The target is a bacterial protein containing a DUF2750 domain. Its binding site combines one face of a helix with neighbouring strands and loops, and is rich in acidic side chains.

The target sequence: MNPKQIEAVLKLSGHDRYRHFLKVVADKESAWGLYEDGWALAADDDGNPVFPLWPAKEYAALCAVGEWAGYEPSDIDVDELLEELLPSLMERGTRIGIFPSPSEKGVSPELDRFEQELRDELSQYE

The starting design, a minibinder of 66 residues: MIEFLSRDGNVYRFRVVLDGTEYDVTVHLRPSDDPDTRIVIVDVTYRNEDGERVAKEFHSEVPVFQ

Computed backbone of the complex, before any changes:
């Protein structure tokens, strides 16, 4: 991706970044997190852990600052995301945060709704 | 102080108080690709010195004993 593309995507609203995430992840069949001895987590205002996900390595890398300095982008293929990560998050009561940026928090849909929307998007590439 | 709060399947929840700070700890045991091991996921949430909520996660693999 070129810098002007990245800048334009980062200016999208949370809703438009969420839709962009779904399209890219369904197309590439992978999402990205930040990893160092465990996945990077945020906390919401109520103290619930939030698992951040990005549609591309470059966006995850931009957030590897502050408390997440030293974390590295690491990909999660779509089968692992759907079959392993989401069930684990549901069991732990951990939320997801879709496509945060250095200046904005990610969108946090309910996990079952997120799963359904991603599966719907994946069906367009069959 | 360590207080066991609950177990739901392979998810264990504790409250830990150390040096005046209260930590909520979740331990999740998952199968790994190696049937002789388990993946242990430890999530910790707490308030830092600025009063902000912080979450951290650690992974490890441990053997399954007879």
């Amino acid at each position: 991706m070129n810098p002007k593309q990245i800048e334009a995507v980062l200016k999208l609203s949370g809703h438009d970044r969420y839709r962009h995430f779904l399209k890219v992840v369904a197309d590439k069949e992978s999402a990205w997190g930040l990893y160092e001895d465990g996945w990077a987590l945020a906390a919401d205002d109520d103290g619930n852990p939030v698992f951040p996900l990005w549609p591309a390595k470059e966006y995850a890398a931009l957030c590897a600052v502050g408390e997440w300095a030293g974390y590295e982008p690491s990909d999660i293929d779509v089968d692992e995301l759907l079959e392993e990560l989401l069930p684990s998050l549901m069991e732990r009561g951990t939320r997801i945060g879709i496509f945060p940026s250095p200046s904005e928090k990610g969108v946090s849909p309910e996990l079952d709704r997120f799963e359904q929307e991603l599966r719907d998007e994946l069906s367009q590439y069959e | 102080m360590i207080e066991f709060l609950s177990r739901d399947g392979n998810v264990y929840r504790f409250r830990v108080v150390l040096d005046g700070t209260e930590y909520d700890v979740t331990v999740h045991l998952r199968p790994s690709d190696d049937p002789d091991t388990r993946i242990v996921i430890v999530d910790v949430t707490y308030r830092n010195e600025d009063g902000e909520r912080v979450a951290k996660e650690f992974h490890s693999e441990v053997p399954v004993f007879q």

On the target, the helix supplied E84, S88, E91 and R92. Nearby lay the stretch from Y35 to P49, including W39, L41 and a loop carrying D45 and D46, with E67 and Y71 also at the site. The binder met this surface with its strands.

All structures and binding effects described here were computed, and none was measured. Each mutant was compared with its parent, the best design up to that point. Substitutions always refer to the binder.

## Mutant 1: positions 53 and 57

Changing R to E at position 53 and E to M at position 57 greatly reduced predicted binding. No reliable bound structure emerged. In the parent, R53 had hydrogen-bonded to the backbone of target D45. E57 had formed a salt bridge with target R92, hydrogen-bonded to the W39 backbone and rested against W39 and L41. Placing a negative charge by an acidic loop could have hurt, as could removing a partner of R92. The starting design remained the parent.

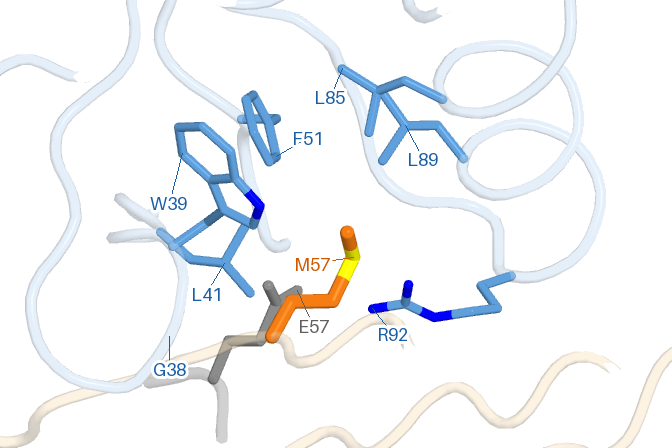
E to M at position 57 near target W39, L41 and R92, with the old side chain gray, the new one orange and target residues blue. In every panel, a dashed line is a polar contact in that particular model; the text goes by what most predictions agree on, which may be fewer bonds.

## Mutant 2: positions 28 and 59

With H to Q at position 28 and H to R at position 59, the binder was predicted to bind much more tightly. On the third strand, H28 had hydrogen-bonded to target S88 and E91. Q28 kept those bonds and added R92 and the S88 backbone, plausibly because its amide can donate and accept at once. Nearby, binder R30 gained a salt bridge with target E91.

On the fifth strand, R59 preserved a backbone-to-backbone hydrogen bond with target D37 and extended its packing from G38 to Y35 and W39, although its charge lay close to that of R92. Either substitution could have driven the gain, and both were carried forward.

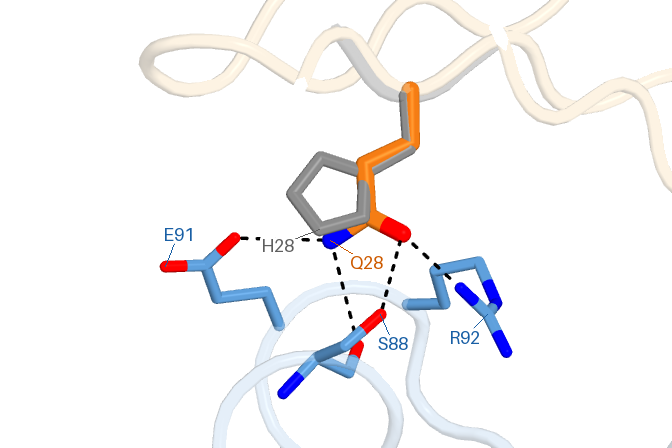
H to Q at position 28, with target S88, E91 and R92.

## Mutant 3: position 53

Predicted binding improved with R to P at position 53. Proline gave up arginine's hydrogen bond to the backbone of target D45 and settled against A43, D45 and G47, while binder R47 took over bonding to that backbone. Close packing therefore seemed able to replace a positive charge here, even beside an acidic loop. This mutant became the parent.

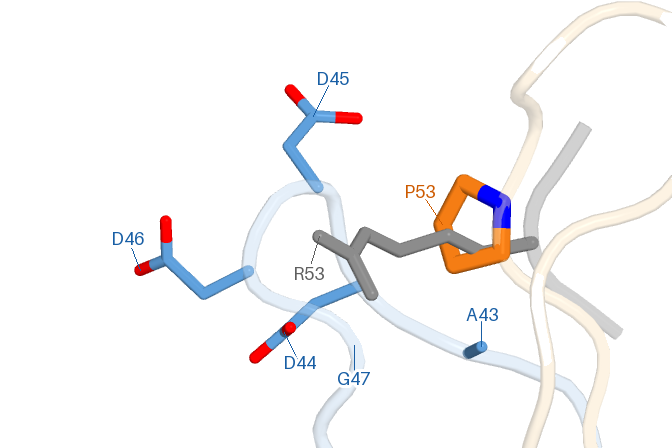
R to P at position 53, with target A43 through G47.

## Mutant 4: position 28

Substituting Q to F at position 28 reduced predicted binding sharply. The ring lay against target S88, E91 and R92 but could make none of glutamine's hydrogen bonds, and binder R30 lost its contacts with S88 and E91. Covering this polar patch without satisfying it was probably costly. Q28 stayed.

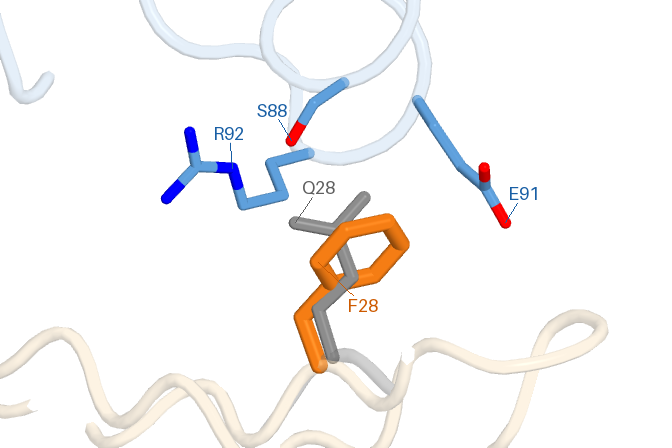
Q to F at position 28, with target S88, E91 and R92.

## Mutant 5: position 32

S to T at position 32 left predicted binding essentially unchanged. Neither residue made lasting contact with the target from this loop, so the extra methyl group presumably had little to act on. The parent was retained.

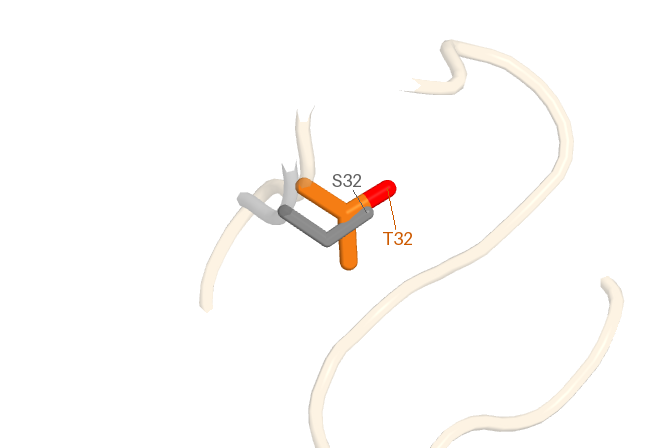
S to T at position 32, with no target residue close enough to draw.

## Mutant 6: positions 30, 44, 45 and 53

This mutant combined R to K at position 30, V to I at position 44, T to A at position 45 and P to R at position 53. It was predicted to bind far more weakly. R30 had bridged target E84 and E91, whereas K30 only grazed E84 and S88. A45 lost threonine's packing against target P49, and position 44 stayed out of contact. Restoring R53 also undid an earlier gain. Several losses may have added up, and nothing was kept.

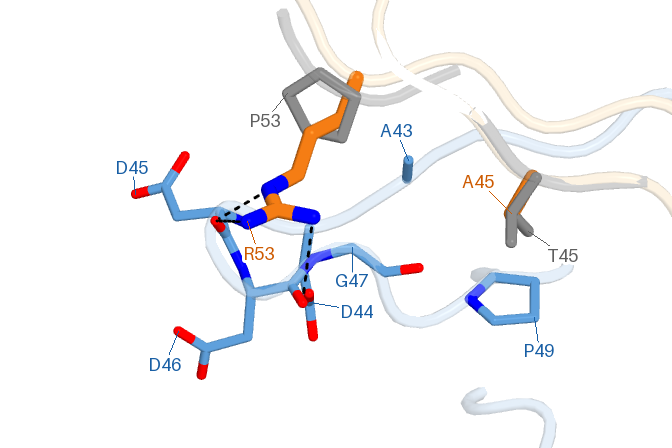
P to R at position 53 and T to A at position 45, with target A43 through G47 and P49.

## Mutant 7: positions 29, 45, 53 and 54

Together, L to E at position 29, T to V at position 45, P to F at position 53 and V to R at position 54 improved predicted binding. V54 had only brushed target A43 and E67, but R54 packed against E67 and formed a salt bridge with it. F53 lay along target D45, D46 and G47, and V45 touched G47 as well as P49. Position 29 made no stable contact before or after.

Charge pairing and fuller packing probably outweighed the losses, which included binder R47's hydrogen bond to target D45. No single substitution could be credited, and all four entered the new parent.

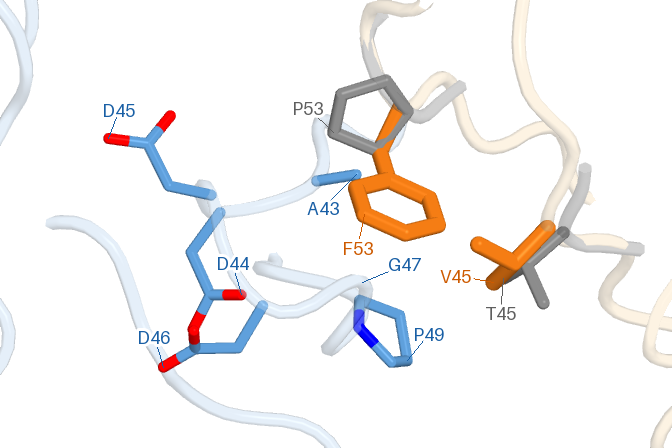
P to F at position 53 and T to V at position 45, with target A43 through G47 and P49.

## Mutant 8: positions 13 and 28

Predicted binding was reduced by R to H at position 13 with Q to L at position 28. The shorter H13 hardly reached target R92, whose backbone R13 had hydrogen-bonded. L28 still leaned on R92 but lost glutamine's hydrogen bonds, and binder N10 and R30 both let go of target E91. The thinner polar network along the helix was the likely cause, and the parent stood.

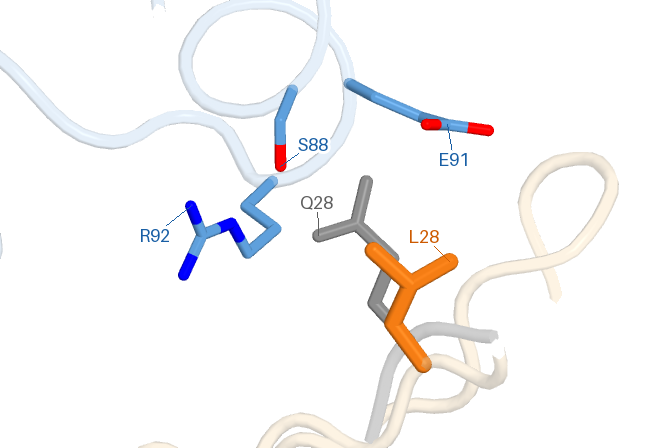
Q to L at position 28, with target S88, E91 and R92.

## Mutant 9: position 54

A lone substitution, R to Y at position 54, was predicted to make binding much weaker. Tyrosine still packed against target E67, but the salt bridge disappeared and no hydrogen bond replaced it. This suggested that the carboxylate needed a well-placed polar partner. R54 was retained.

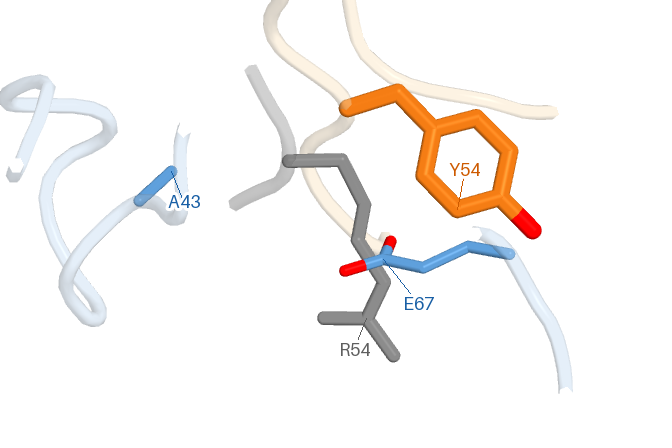
R to Y at position 54, with target A43 and E67.

## Mutant 10: positions 30 and 57

Pairing R to K at position 30 with E to N at position 57 caused a large reduction in predicted binding. The complex could not be modelled with confidence, so the new contacts were unknown. Lysine lacks the broad guanidinium group that had spanned target E84 and E91, and asparagine lacks the length and charge that had served target R92. Either could have mattered, and both were dropped.

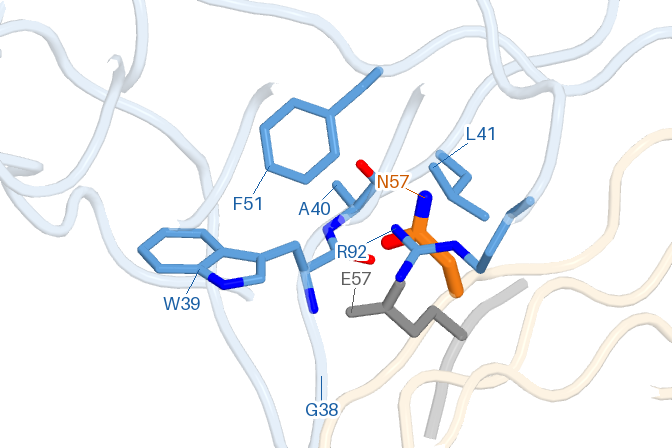
E to N at position 57, laid onto the parent's pose, with target W39, L41 and R92.

## Mutant 11: positions 28, 30, 53 and 54

The substitutions were Q to L at position 28, R to S at position 30, F to N at position 53 and R to M at position 54. This binder was predicted to bind more weakly. L28 lost its hydrogen bonds to the target helix, S30 fell out of contact, and M54 touched target E67 without a salt bridge. N53 gained hydrogen bonds to the backbone of target D44 and D45, apparently too little to compensate. The parent stayed in place.

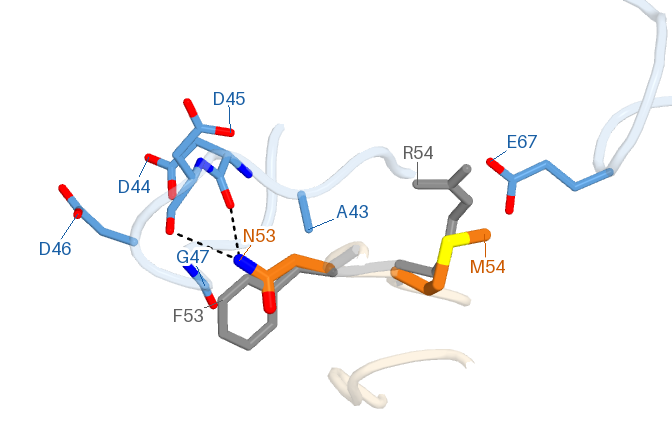
F to N at position 53 and R to M at position 54, with target A43 through G47 and E67.

## Mutant 12: positions 46 and 53

Predicted binding hardly moved after Y to F at position 46 and F to M at position 53. Position 46 had no persistent target contact in either form. M53 kept the packing on target G47 while losing D45 and D46, which suggested that a ring was not essential there. Neither substitution was adopted.

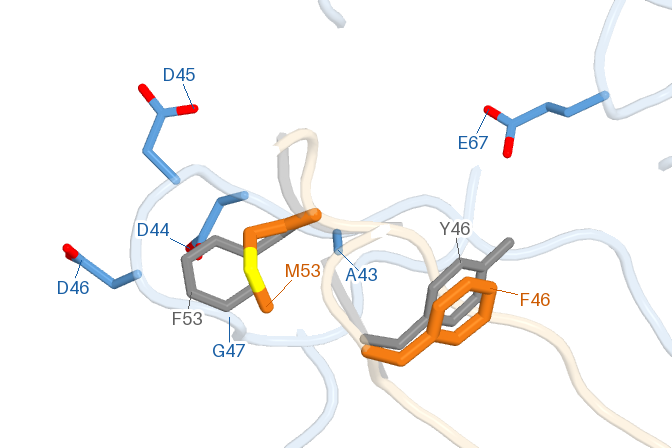
F to M at position 53 and Y to F at position 46, with target A43 through G47 and E67.

## Mutant 13: positions 13, 53, 54 and 57

Combining R to D at position 13, F to W at position 53, R to E at position 54 and E to I at position 57 reduced predicted binding severely. There was no dependable pose to inspect. The parent's contacts suggested several hazards: E54 would face the like charge of target E67, and D13 and I57 removed side chains that had bonded to target R92. The larger W53 could not be judged separately, and the mutant was discarded.

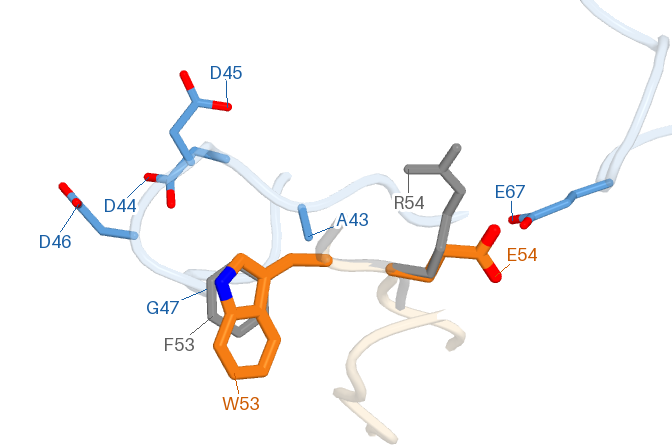
F to W at position 53 and R to E at position 54, laid onto the parent's pose, with target A43 through G47 and E67.

## Mutant 14: position 54

With R to T at position 54, predicted binding was about the same. Threonine replaced the salt bridge to target E67 with a hydrogen bond, and binder A55 gained contact with target A42. Set beside the tyrosine result, this suggested that a polar bond to E67 mattered more than positive charge itself. The parent kept R54.

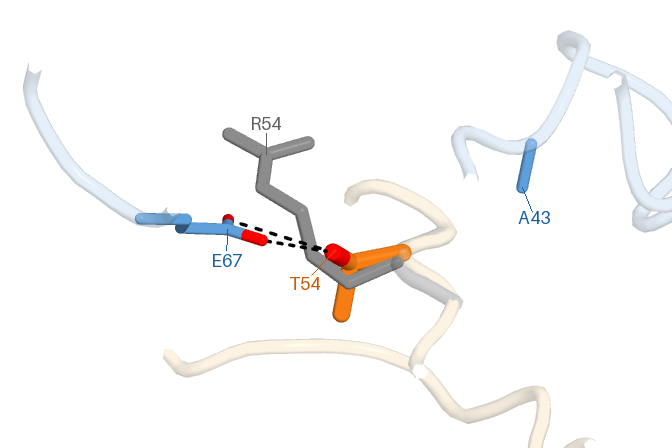
R to T at position 54, with target A43 and E67.

## Mutant 15: positions 30, 43, 53 and 54

A binder carrying R to K at position 30, D to W at position 43, F to H at position 53 and R to Y at position 54 was predicted to bind much more weakly. K30 lost the salt bridges to target E84 and E91. W43 lay against target L41 and R92 but gave up aspartate's bridge to R92, and Y54 again only packed on target E67. H53 added a hydrogen bond to the backbone of target D45. Since Y54 had been very costly alone, the others' share was unclear. None was carried forward.

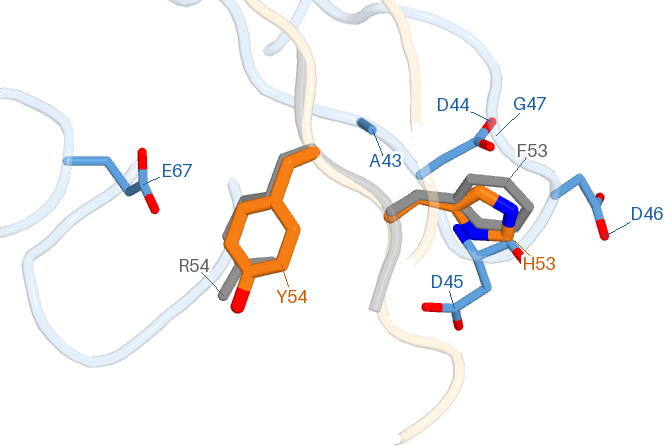
F to H at position 53 and R to Y at position 54, with target A43 through G47 and E67.

## Mutant 16: positions 43, 45, 54 and 59

D to T at position 43, V to T at position 45, R to V at position 54 and R to E at position 59 together reduced predicted binding. T43 and V54 lost the salt bridges to target R92 and E67, respectively, and T45 lost contact with target P49. E59 removed the like-charge pairing with R92 and hydrogen-bonded to target Y35, but no longer packed on G38 and W39. The lost bridges and packing seemed to outweigh that relief, so the parent remained.

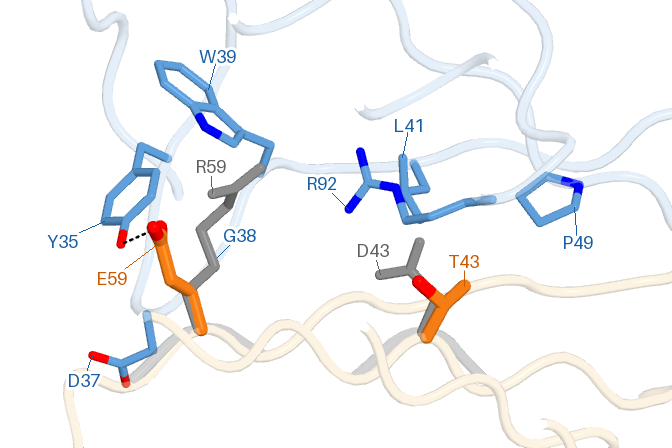
R to E at position 59 and D to T at position 43, with target Y35, W39, L41, P49 and R92.

## Mutant 17: positions 55 and 59

Predicted binding was greatly reduced when A to G at position 55 accompanied R to I at position 59. The binder's placement became uncertain. Glycine removed the methyl group that had touched target L41 and may have loosened the strand. Isoleucine may have fitted poorly where arginine had lain along target G38 and W39. Both were set aside.

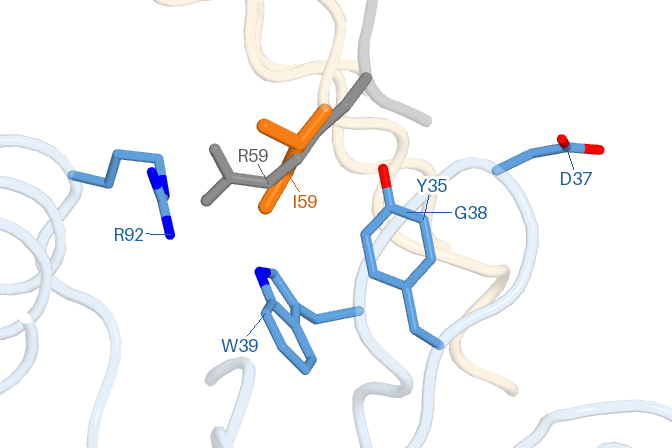
R to I at position 59, laid onto the parent's pose, with target D37, G38, W39 and R92.

## Mutant 18: positions 41 and 57

I to E at position 41 plus E to F at position 57 gave far weaker predicted binding. No trustworthy complex was obtained. I41 had packed against target R92, and E57 had bonded to both R92 and the W39 backbone. Moving the acid to a neighbouring strand apparently could not reproduce that arrangement, and the parent was kept.

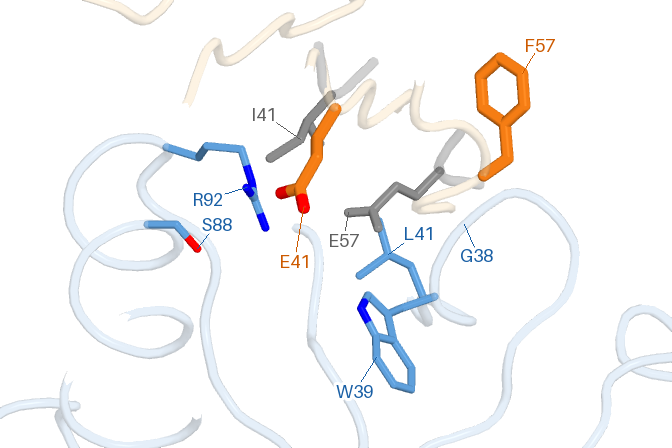
E to F at position 57 and I to E at position 41, laid onto the parent's pose, with target W39, L41, S88 and R92.

## The best design

Mutant 7 was the best overall. It was predicted to bind far more tightly than the starting design, with a confidently modelled interface, and differed from it by Q28, E29, V45, F53, R54 and R59.

Its sequence: MIEFLSRDGNVYRFRVVLDGTEYDVTVQERPSDDPDTRIVIVDVVYRNEDGEFRAKEFRSEVPVFQ

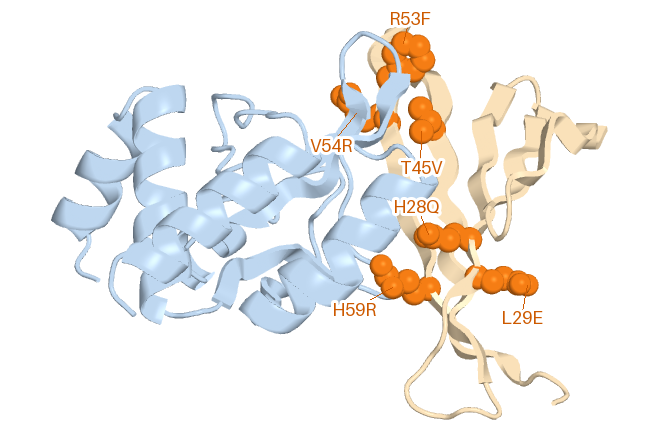
The final complex, with the target pale blue, the binder pale orange and side chains that differ from the start as orange spheres.

## What this target wants

Along the target helix, the predictions favored polar partners: glutamine at binder position 28 for S88, E91 and R92, and arginine at position 30 for E84 and E91. Target R92 was also held by binder R13, D43 and E57. Every mutant replacing E57 lost a reliable pose, though positions 13, 30, 43 and 57 were never changed alone.

At position 54, the predictions favored a side chain that bonded to target E67, with arginine and threonine serving about equally. Position 53 was more permissive, accommodating proline, phenylalanine or methionine against target G47. Binder V45, A55 and R59 packed against target P49, L41 and W39, respectively, although their separate contributions were not isolated.

The clearest thing to avoid was trading a polar bond for packing alone, as phenylalanine at position 28 and tyrosine at position 54 did, each at a large predicted cost.